# Side-chain swaps in a minibinder against a DUF2384 protein

The target was a bacterial DUF2384 domain-containing protein, or possibly one domain of it. Its binding site combined a largely nonpolar helical surface with neighboring loops rich in charged residues.

Target sequence: MASDWETLQTKLSERFGGDMDYDTMLFMIGLNELGKPFRKYKKDEKLEVMHVAICTLLEPFGFYEFMGKDEEGWPHWNLKENLPHLDPKQQNKLIIDAMIDYFKKGEFI

The binder was a 65-residue miniprotein that faced this site with its N-terminal loop, helix 1 and helix 3.

Starting binder sequence: MNLTIPEQLESILAFFREAEREDPGVDFSAAELEAIVAEAKKTGDELDALMKLILVFGKYLKKNN

Backbone model:
Amino acid sequence: MASDWETLQTKLSERFGGDMDYDTMLFMIGLNELGKPFRKYKKDEKLEVMHVAICTLLEPFGFYEFMGKDEEGWPHWNLKENLPHLDPKQQNKLIIDAMIDYFKKGEFI
Amino acid sequence: MNLTIPEQLESILAFFREAEREDPGVDFSAAELEAIVAEAKKTGDELDALMKLILVFGKYLKKNN
Repeated sequence: MASDWETLQTKLSERFGGDMDYDTMLFMIGLNELGKPFRKYKKDEKLEVMHVAICTLLEPFGFYEFMGKDEEGWPHWNLKENLPHLDPKQQNKLIIDAMIDYFKKGEFI
Repeated sequence: MNLTIPEQLESILAFFREAEREDPGVDFSAAELEAIVAEAKKTGDELDALMKLILVFGKYLKKNN
């Protein structure tokens, strides 16, 4: 049986007509959550968009606390230190599970 | 100041029209993308259309670094 990741990637690629890798999904989520006018993004700005996605995805699990938006409308979070530490593998798996929930709630899968 | 989904669709279409004007060799057609949005407005699928257009946007940015 295909993994949950492979299933998500296949469904989104089929629906949206493109190759849906991990970074692309994060970027899409980040742009969708930002809701800002579209423009070219520098490399560092693309990473900031992906960071918005990660914080958004992990906030419901208690890893991040939303601190509000800055003057430019960018959301900011603080990492909560009272939670169990996740190694990179565990964090990646949690992010993938959160992505699946995100796209299910949006009724894309 | 969050744009609504229709406002986001207008914004991303404006981006694609300008990008196509600046470089006619882009891998998308602004007219085709506008048609996707127009159909979505008729069927009530604006969010789905937005996600499709964001995918095209992401590919454009990767290619043009």

All structures and binding outcomes here were computed, not measured. Each mutant was built from the best design so far and compared with it.

## The binding faces of helices 1 and 3

The first mutant carried Ile12Leu in helix 1, where isoleucine rested against target Phe38. Relative to the starting design, the swap was predicted to disfavor complex formation. No reliable bound structure emerged. Leucine has the same size as isoleucine but branches differently, so shape may have mattered here.

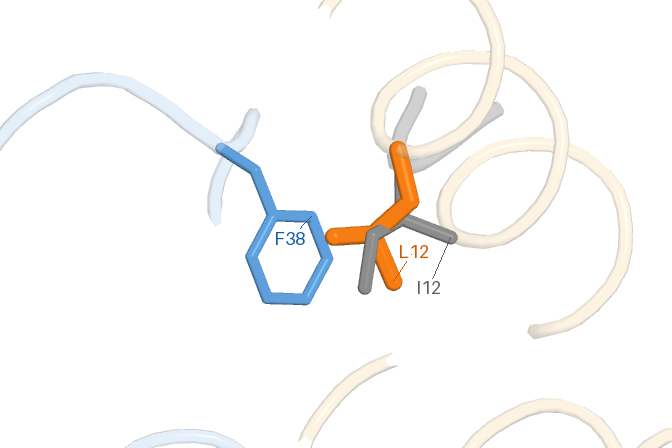
Binder swap Ile12Leu beside target Phe38, with the old side chain in gray, the new one in orange and the target in blue. The close-ups each come from a single predicted structure, whose polar contacts are dashed; only those that persist from model to model count as bonds in the text.

The next mutant paired Phe15Leu in helix 1 with Met51Gln in helix 3. The phenylalanine had lain along target Phe38, Arg39 and Lys40, and the methionine against target Phe16, Met28, Asn32 and Phe108. The model suggested that the pair left affinity lower than before. The binder could not be placed with confidence. Either the lost ring or the added polarity could have weakened nonpolar packing.

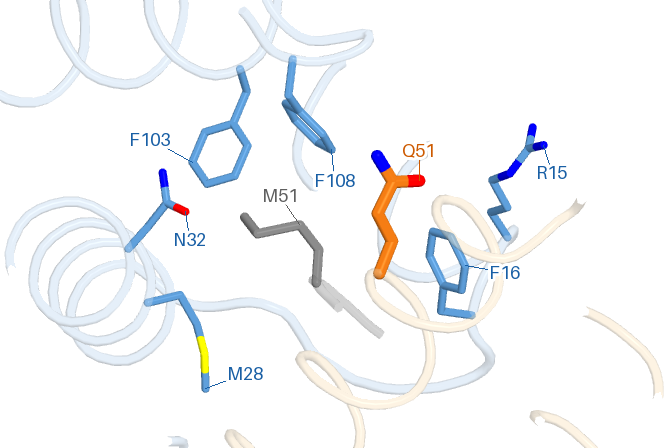
Binder swap Met51Gln among target residues including Phe16, Met28, Asn32 and Phe108.

Leu55Tyr changed a helix 3 residue that touched target Phe16, Gly18 and Met20. For the modelled complex, this was a strongly affinity-enhancing change, and the mutant became the best design so far. Tyrosine kept those partners and also reached target Thr24 and Met28, while binder Gln8 gained contact with target Phe38. The larger ring probably covered surface that leucine could not reach.

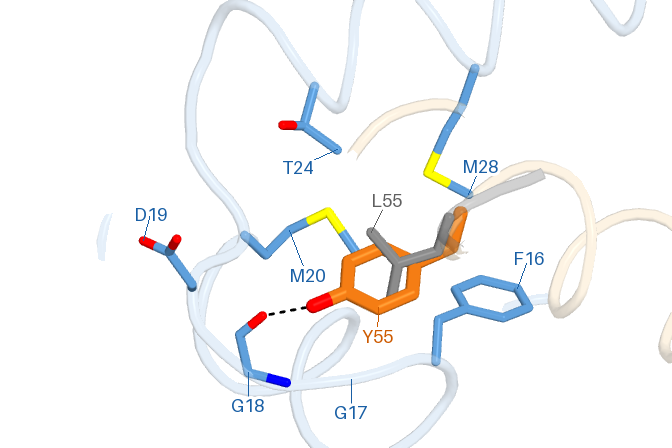
Binder swap Leu55Tyr with target Phe16, Gly18, Met20, Thr24 and Met28.

## The rim of the interface and helix 2

Lys62His replaced a lysine near the end of helix 3 that formed a salt bridge with target Asp21. Relative to the best design so far, the swap seemed to leave predicted complex formation about the same, and it was not kept. Histidine lost the bridge and only grazed target Lys46. Salt bridges near solvent often contribute little, because water competes for both charges, and that may have applied here.

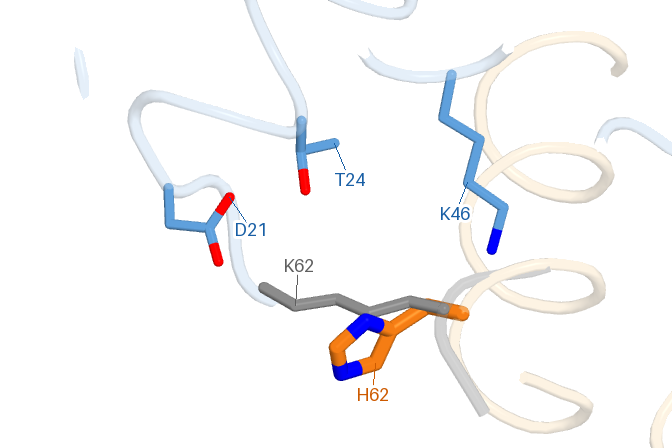
Binder swap Lys62His near target Asp21, Thr24 and Lys46.

Leu3Glu altered the N-terminal loop, where leucine shared a backbone-to-backbone hydrogen bond with target Gly35 and leaned on target Lys36 and Pro37. The model suggested that affinity fell far below its previous level. Glutamate retained only the proline contact. Although a side-chain swap leaves backbone atoms intact, leucine's packing may have held the loop in position for its hydrogen bond.

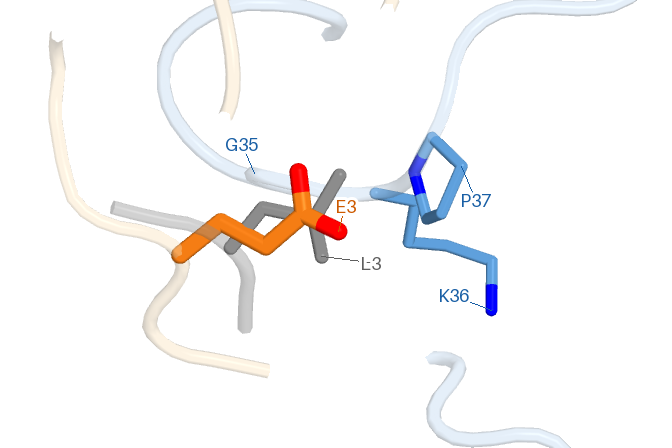
Binder swap Leu3Glu beside target Gly35, Lys36 and Pro37.

Ile36Val shortened a helix 2 residue that had no persistent contact with the target. In the computed complex, it was a roughly affinity-neutral change and was not carried forward. Valine made no lasting contact either, and the binder's fold presumably tolerated the loss of one carbon.

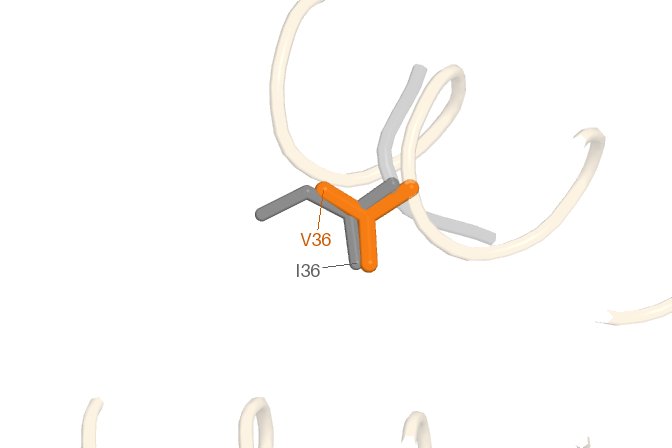
Binder swap Ile36Val, with no target residue close enough to be drawn.

## Along helix 3

Another mutant combined Phe15Leu with Leu47Tyr. Binder Phe15 had covered target Phe38 through Lys40, while binder Leu47, early in helix 3, met target Phe108. Relative to the best design so far, the pair was predicted to strongly disfavor complex formation. There was no dependable pose to inspect. Both mutants containing Phe15Leu had fared poorly, which cast suspicion on the loss of that ring, but neither tested it alone.

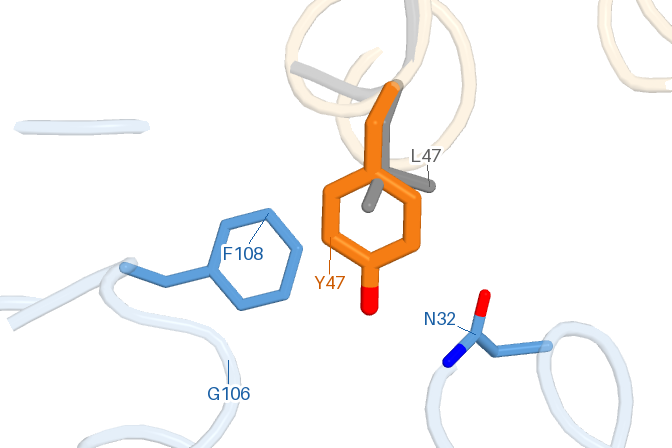
Binder swap Leu47Tyr, laid onto the earlier design's pose, with target Asn32, Gly106 and Phe108.

Met1Asn was then tried together with Tyr55Arg. The N-terminal methionine had only brushed target Gly35 and Gly73, whereas the tyrosine contacted target Phe16, Gly18, Met20, Thr24 and Met28. The model suggested that these swaps left affinity much lower than before. The bound arrangement was uncertain. Placing a charged arginine on a mostly nonpolar patch was a plausible cause, although its effect was not isolated.

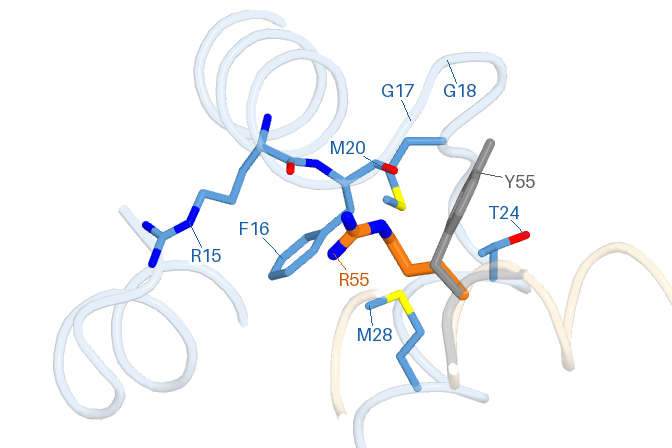
Binder swap Tyr55Arg, laid onto the earlier design's pose, with target Phe16, Gly18, Met20, Thr24 and Met28.

Leu47Lys, made alone, changed the binder leucine beside target Phe108. This was a predicted affinity-enhancing change, and it joined Tyr55 in the best design so far. Lysine still lay against the same ring, so the contacts did not explain the gain. Its hydrocarbon stem may have preserved the packing while its charged tip suited a partly exposed position.

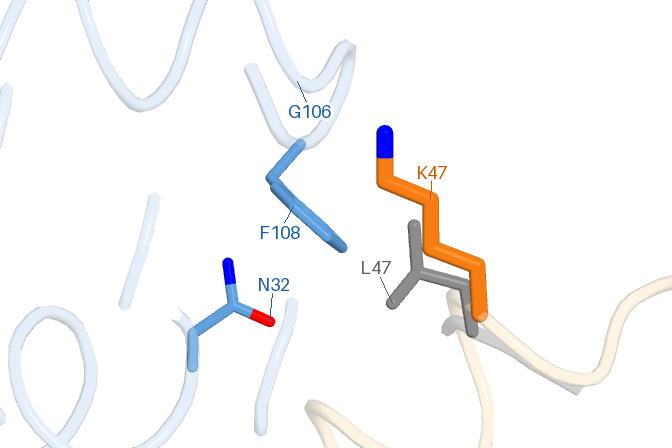
Binder swap Leu47Lys near target Asn32, Gly106 and Phe108.

The next mutant joined Met1Asn to Gly58Val. In this background the methionine had no stable target contact, and the glycine, in helix 3, scarcely reached target Phe27. Relative to the best design so far, the pair seemed to favor complex formation in the model, and both swaps were carried forward.

Binder Asn1 made no lasting contact, but Val58 fitted against target Thr24, Phe27 and Met28. Binder Ile54 also gained target Asn32, and binder Lys62 hydrogen-bonded to target Thr24, while binder Phe57 and Leu61 lost touch with target Phe27 and Tyr41, respectively. Valine plausibly filled a gap left by glycine, though the improvement could be assigned only to the pair.

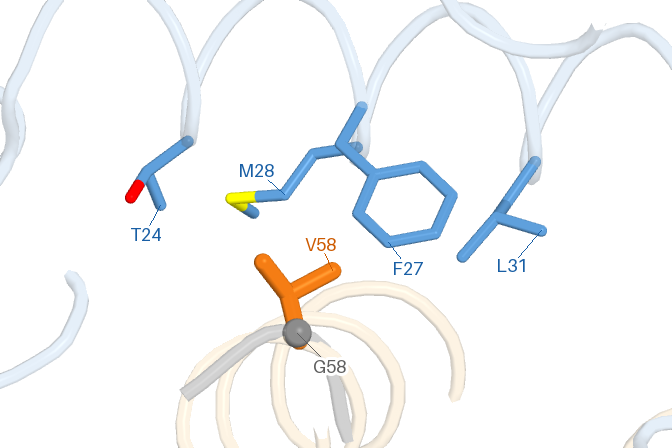
Binder swap Gly58Val facing target Thr24, Phe27, Met28 and Leu31.

Asp48Trp replaced a helix 3 aspartate that formed a salt bridge with target Arg15. The model suggested that affinity stayed about where it was, so aspartate was retained. Tryptophan rested against the same arginine, and binder Lys52 gained a hydrogen bond to the backbone of target Phe16. These contacts may have offset the lost charge pair.

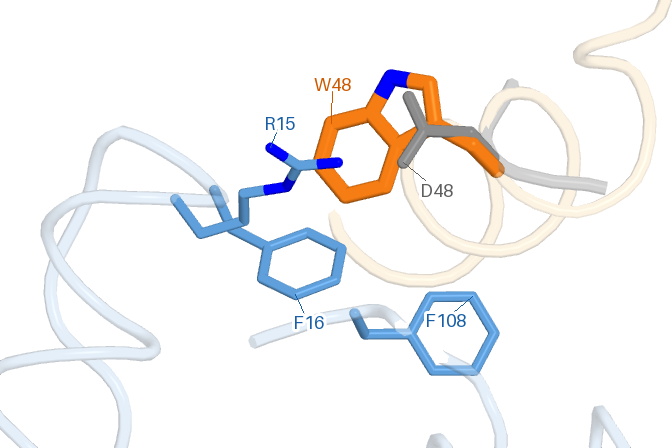
Binder swap Asp48Trp with target Arg15, Phe16 and Phe108.

## Around target Phe38

Gln8His in helix 1 was combined with Ile54Asn in helix 3. The glutamine had touched target Gly35 and Phe38, and the isoleucine had sat among target Met28, Leu31, Asn32 and Phe38. For the modelled complex, this was a strongly affinity-reducing change. Of those target partners, histidine kept only Gly35 and asparagine only Phe38. Binder Leu3 and Val58 also parted from target Lys36 and Met28, respectively. A polar amide probably suited this nonpolar cluster poorly, but the histidine could have contributed too.

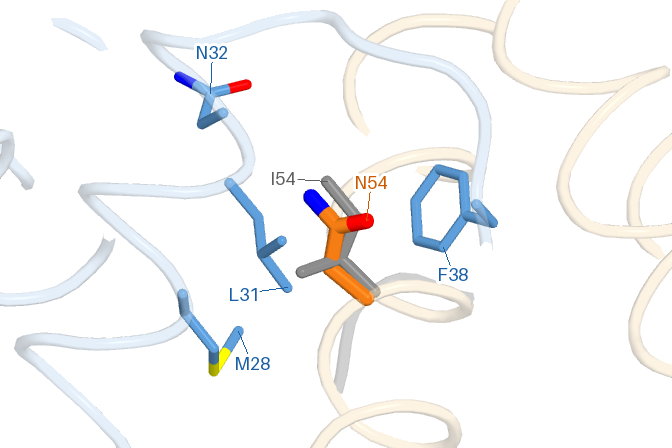
Binder swap Ile54Asn among target Met28, Leu31, Asn32 and Phe38.

Ile54Lys changed the same isoleucine, in the same cluster, on its own. Relative to the best design so far, it was predicted to strongly disfavor complex formation. Lysine touched target Met28 and Phe38 but lost target Leu31 and Asn32. Binder Leu3, Lys47 and Leu50 lost their respective contacts with target Lys36, Phe108 and Phe38.

A new salt bridge from binder Glu22 to target Lys40, and renewed contact between binder Leu61 and target Tyr41, evidently did not compensate. Both replacements of binder Ile54 were consistent with a need for a nonpolar side chain there, since burying a charge or an amide means stripping away its water.

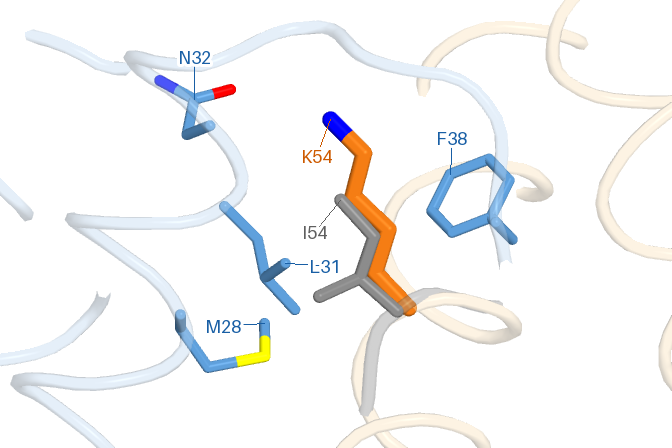
Binder swap Ile54Lys among target Met28, Leu31, Asn32 and Phe38.

Leu50Val and Lys52Trp were made together in helix 3, where the leucine met target Phe38 and the lysine met target Phe16. The model suggested that they left affinity lower than before. Tryptophan kept the lysine's partner, but valine no longer held any steady contact. Binder Gln8 lost target Gly35 and Phe38, and binder Lys47 lost target Phe108, although binder Asn1 reached target Gly73. Valine may have been too short, or tryptophan's bulk may have shifted the binder.

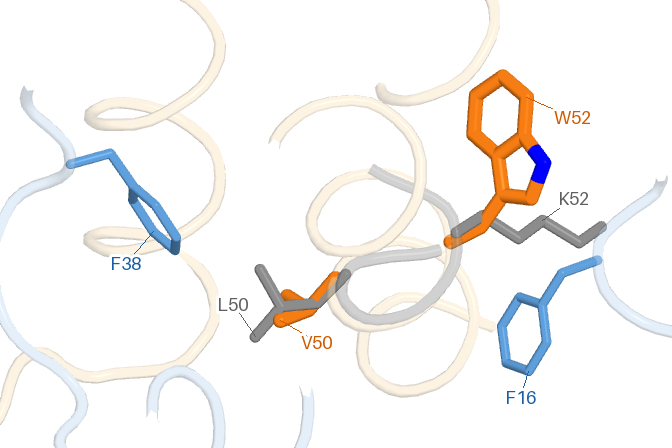
Binder swaps Lys52Trp and Leu50Val with target Phe16 and Phe38.

Ile12Tyr returned to the helix 1 isoleucine resting on target Phe38. In the computed complex, it was an affinity-reducing change. Tyrosine still touched that ring, as the binder's own Phe16 now did. However, binder Leu3 lost its backbone hydrogen bond to target Gly35 and its packing against target Lys36 and Pro37. Taken with Ile12Leu, this suggested that the position depended on isoleucine's particular shape, and that extra bulk could displace the nearby loop.

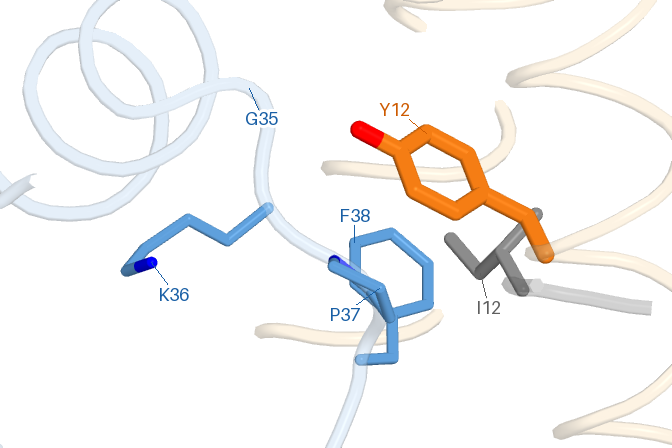
Binder swap Ile12Tyr beside target Gly35, Lys36, Pro37 and Phe38.

Gln8Trp enlarged the helix 1 residue that contacted target Gly35 and Phe38. Relative to the best design so far, it seemed to strongly disfavor complex formation in the model. Yet tryptophan kept both partners, reached target Asn32 and hydrogen-bonded to the backbone of target Gly35 and Lys36. Meanwhile, binder Leu3 lost target Lys36 and binder Leu50 lost target Phe38. The ring may have crowded its neighbors, but the contacts did not fully explain so large a drop.

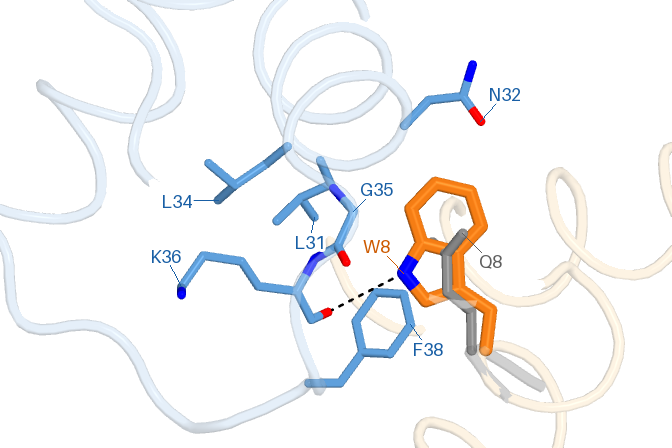
Binder swap Gln8Trp with target residues including Asn32, Gly35, Lys36 and Phe38.

## The loop beside target Lys46

Asn65Trp changed the binder's C-terminal residue, which lay against target Lys46. The model suggested that affinity remained about where it was, and the swap was not kept. Tryptophan held that contact and added target Phe27, while the backbone of binder Leu61 lost a hydrogen bond to target Lys46. The gain and loss may have balanced, or a mobile chain end may simply have mattered little.

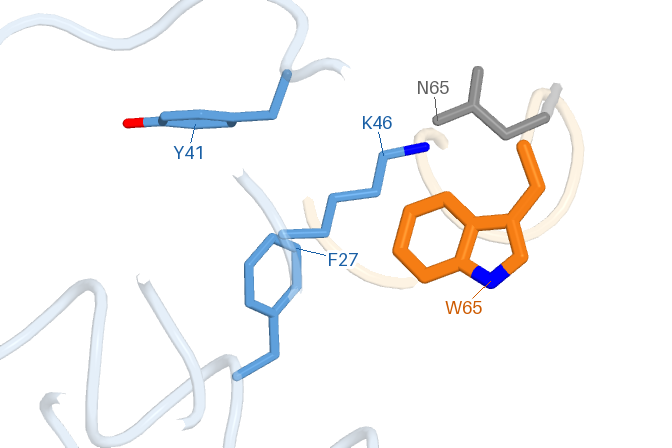
Binder swap Asn65Trp near target Phe27, Tyr41 and Lys46.

## The interface as a whole

The best design overall carried Met1Asn, Leu47Lys, Leu55Tyr and Gly58Val, and its predicted binding was far better than that of the start. Its interface was modelled with confidence. In that structure, binder Tyr55 also hydrogen-bonded to the backbone of target Gly18 and Asp19, and binder Lys47 to the backbone of target Gly106, which may help explain why those side chains were favored.

Final binder sequence: NNLTIPEQLESILAFFREAEREDPGVDFSAAELEAIVAEAKKTGDEKDALMKLIYVFVKYLKKNN

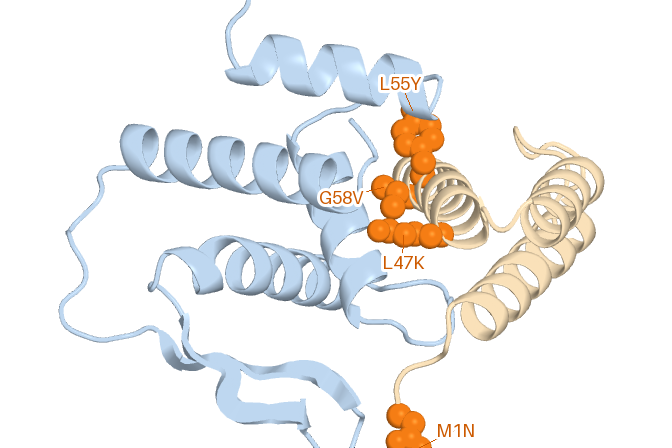
The whole final complex, with the target in pale blue, the binder in pale orange and the side chains that differ from the start as orange spheres.

Against this target, the predictions favored a closely fitted nonpolar face on helix 3. The clearest evidence supported isoleucine at binder position 54, among target Met28, Leu31 and Phe38, and tyrosine at position 55, spanning target Phe16 and Met28. Binder Leu50, Met51 and Val58 extended that face, although they were varied only in paired swaps. At its edge, binder position 47 did better with lysine than with leucine.

Along the target loop from Gly35 to Lys40, the predictions favored keeping the binder's nonpolar Leu3 with its backbone hydrogen bond, the slim Gln8, the branched Ile12 and probably the aromatic Phe15. Binder positions 36, 48, 62 and 65 tolerated the swaps tried, even where a salt bridge was lost. The predictions argued against charged or strongly polar side chains in the nonpolar center, glutamate at binder position 3, and large rings at binder positions 8 and 12, where added bulk came with the loss of neighboring contacts.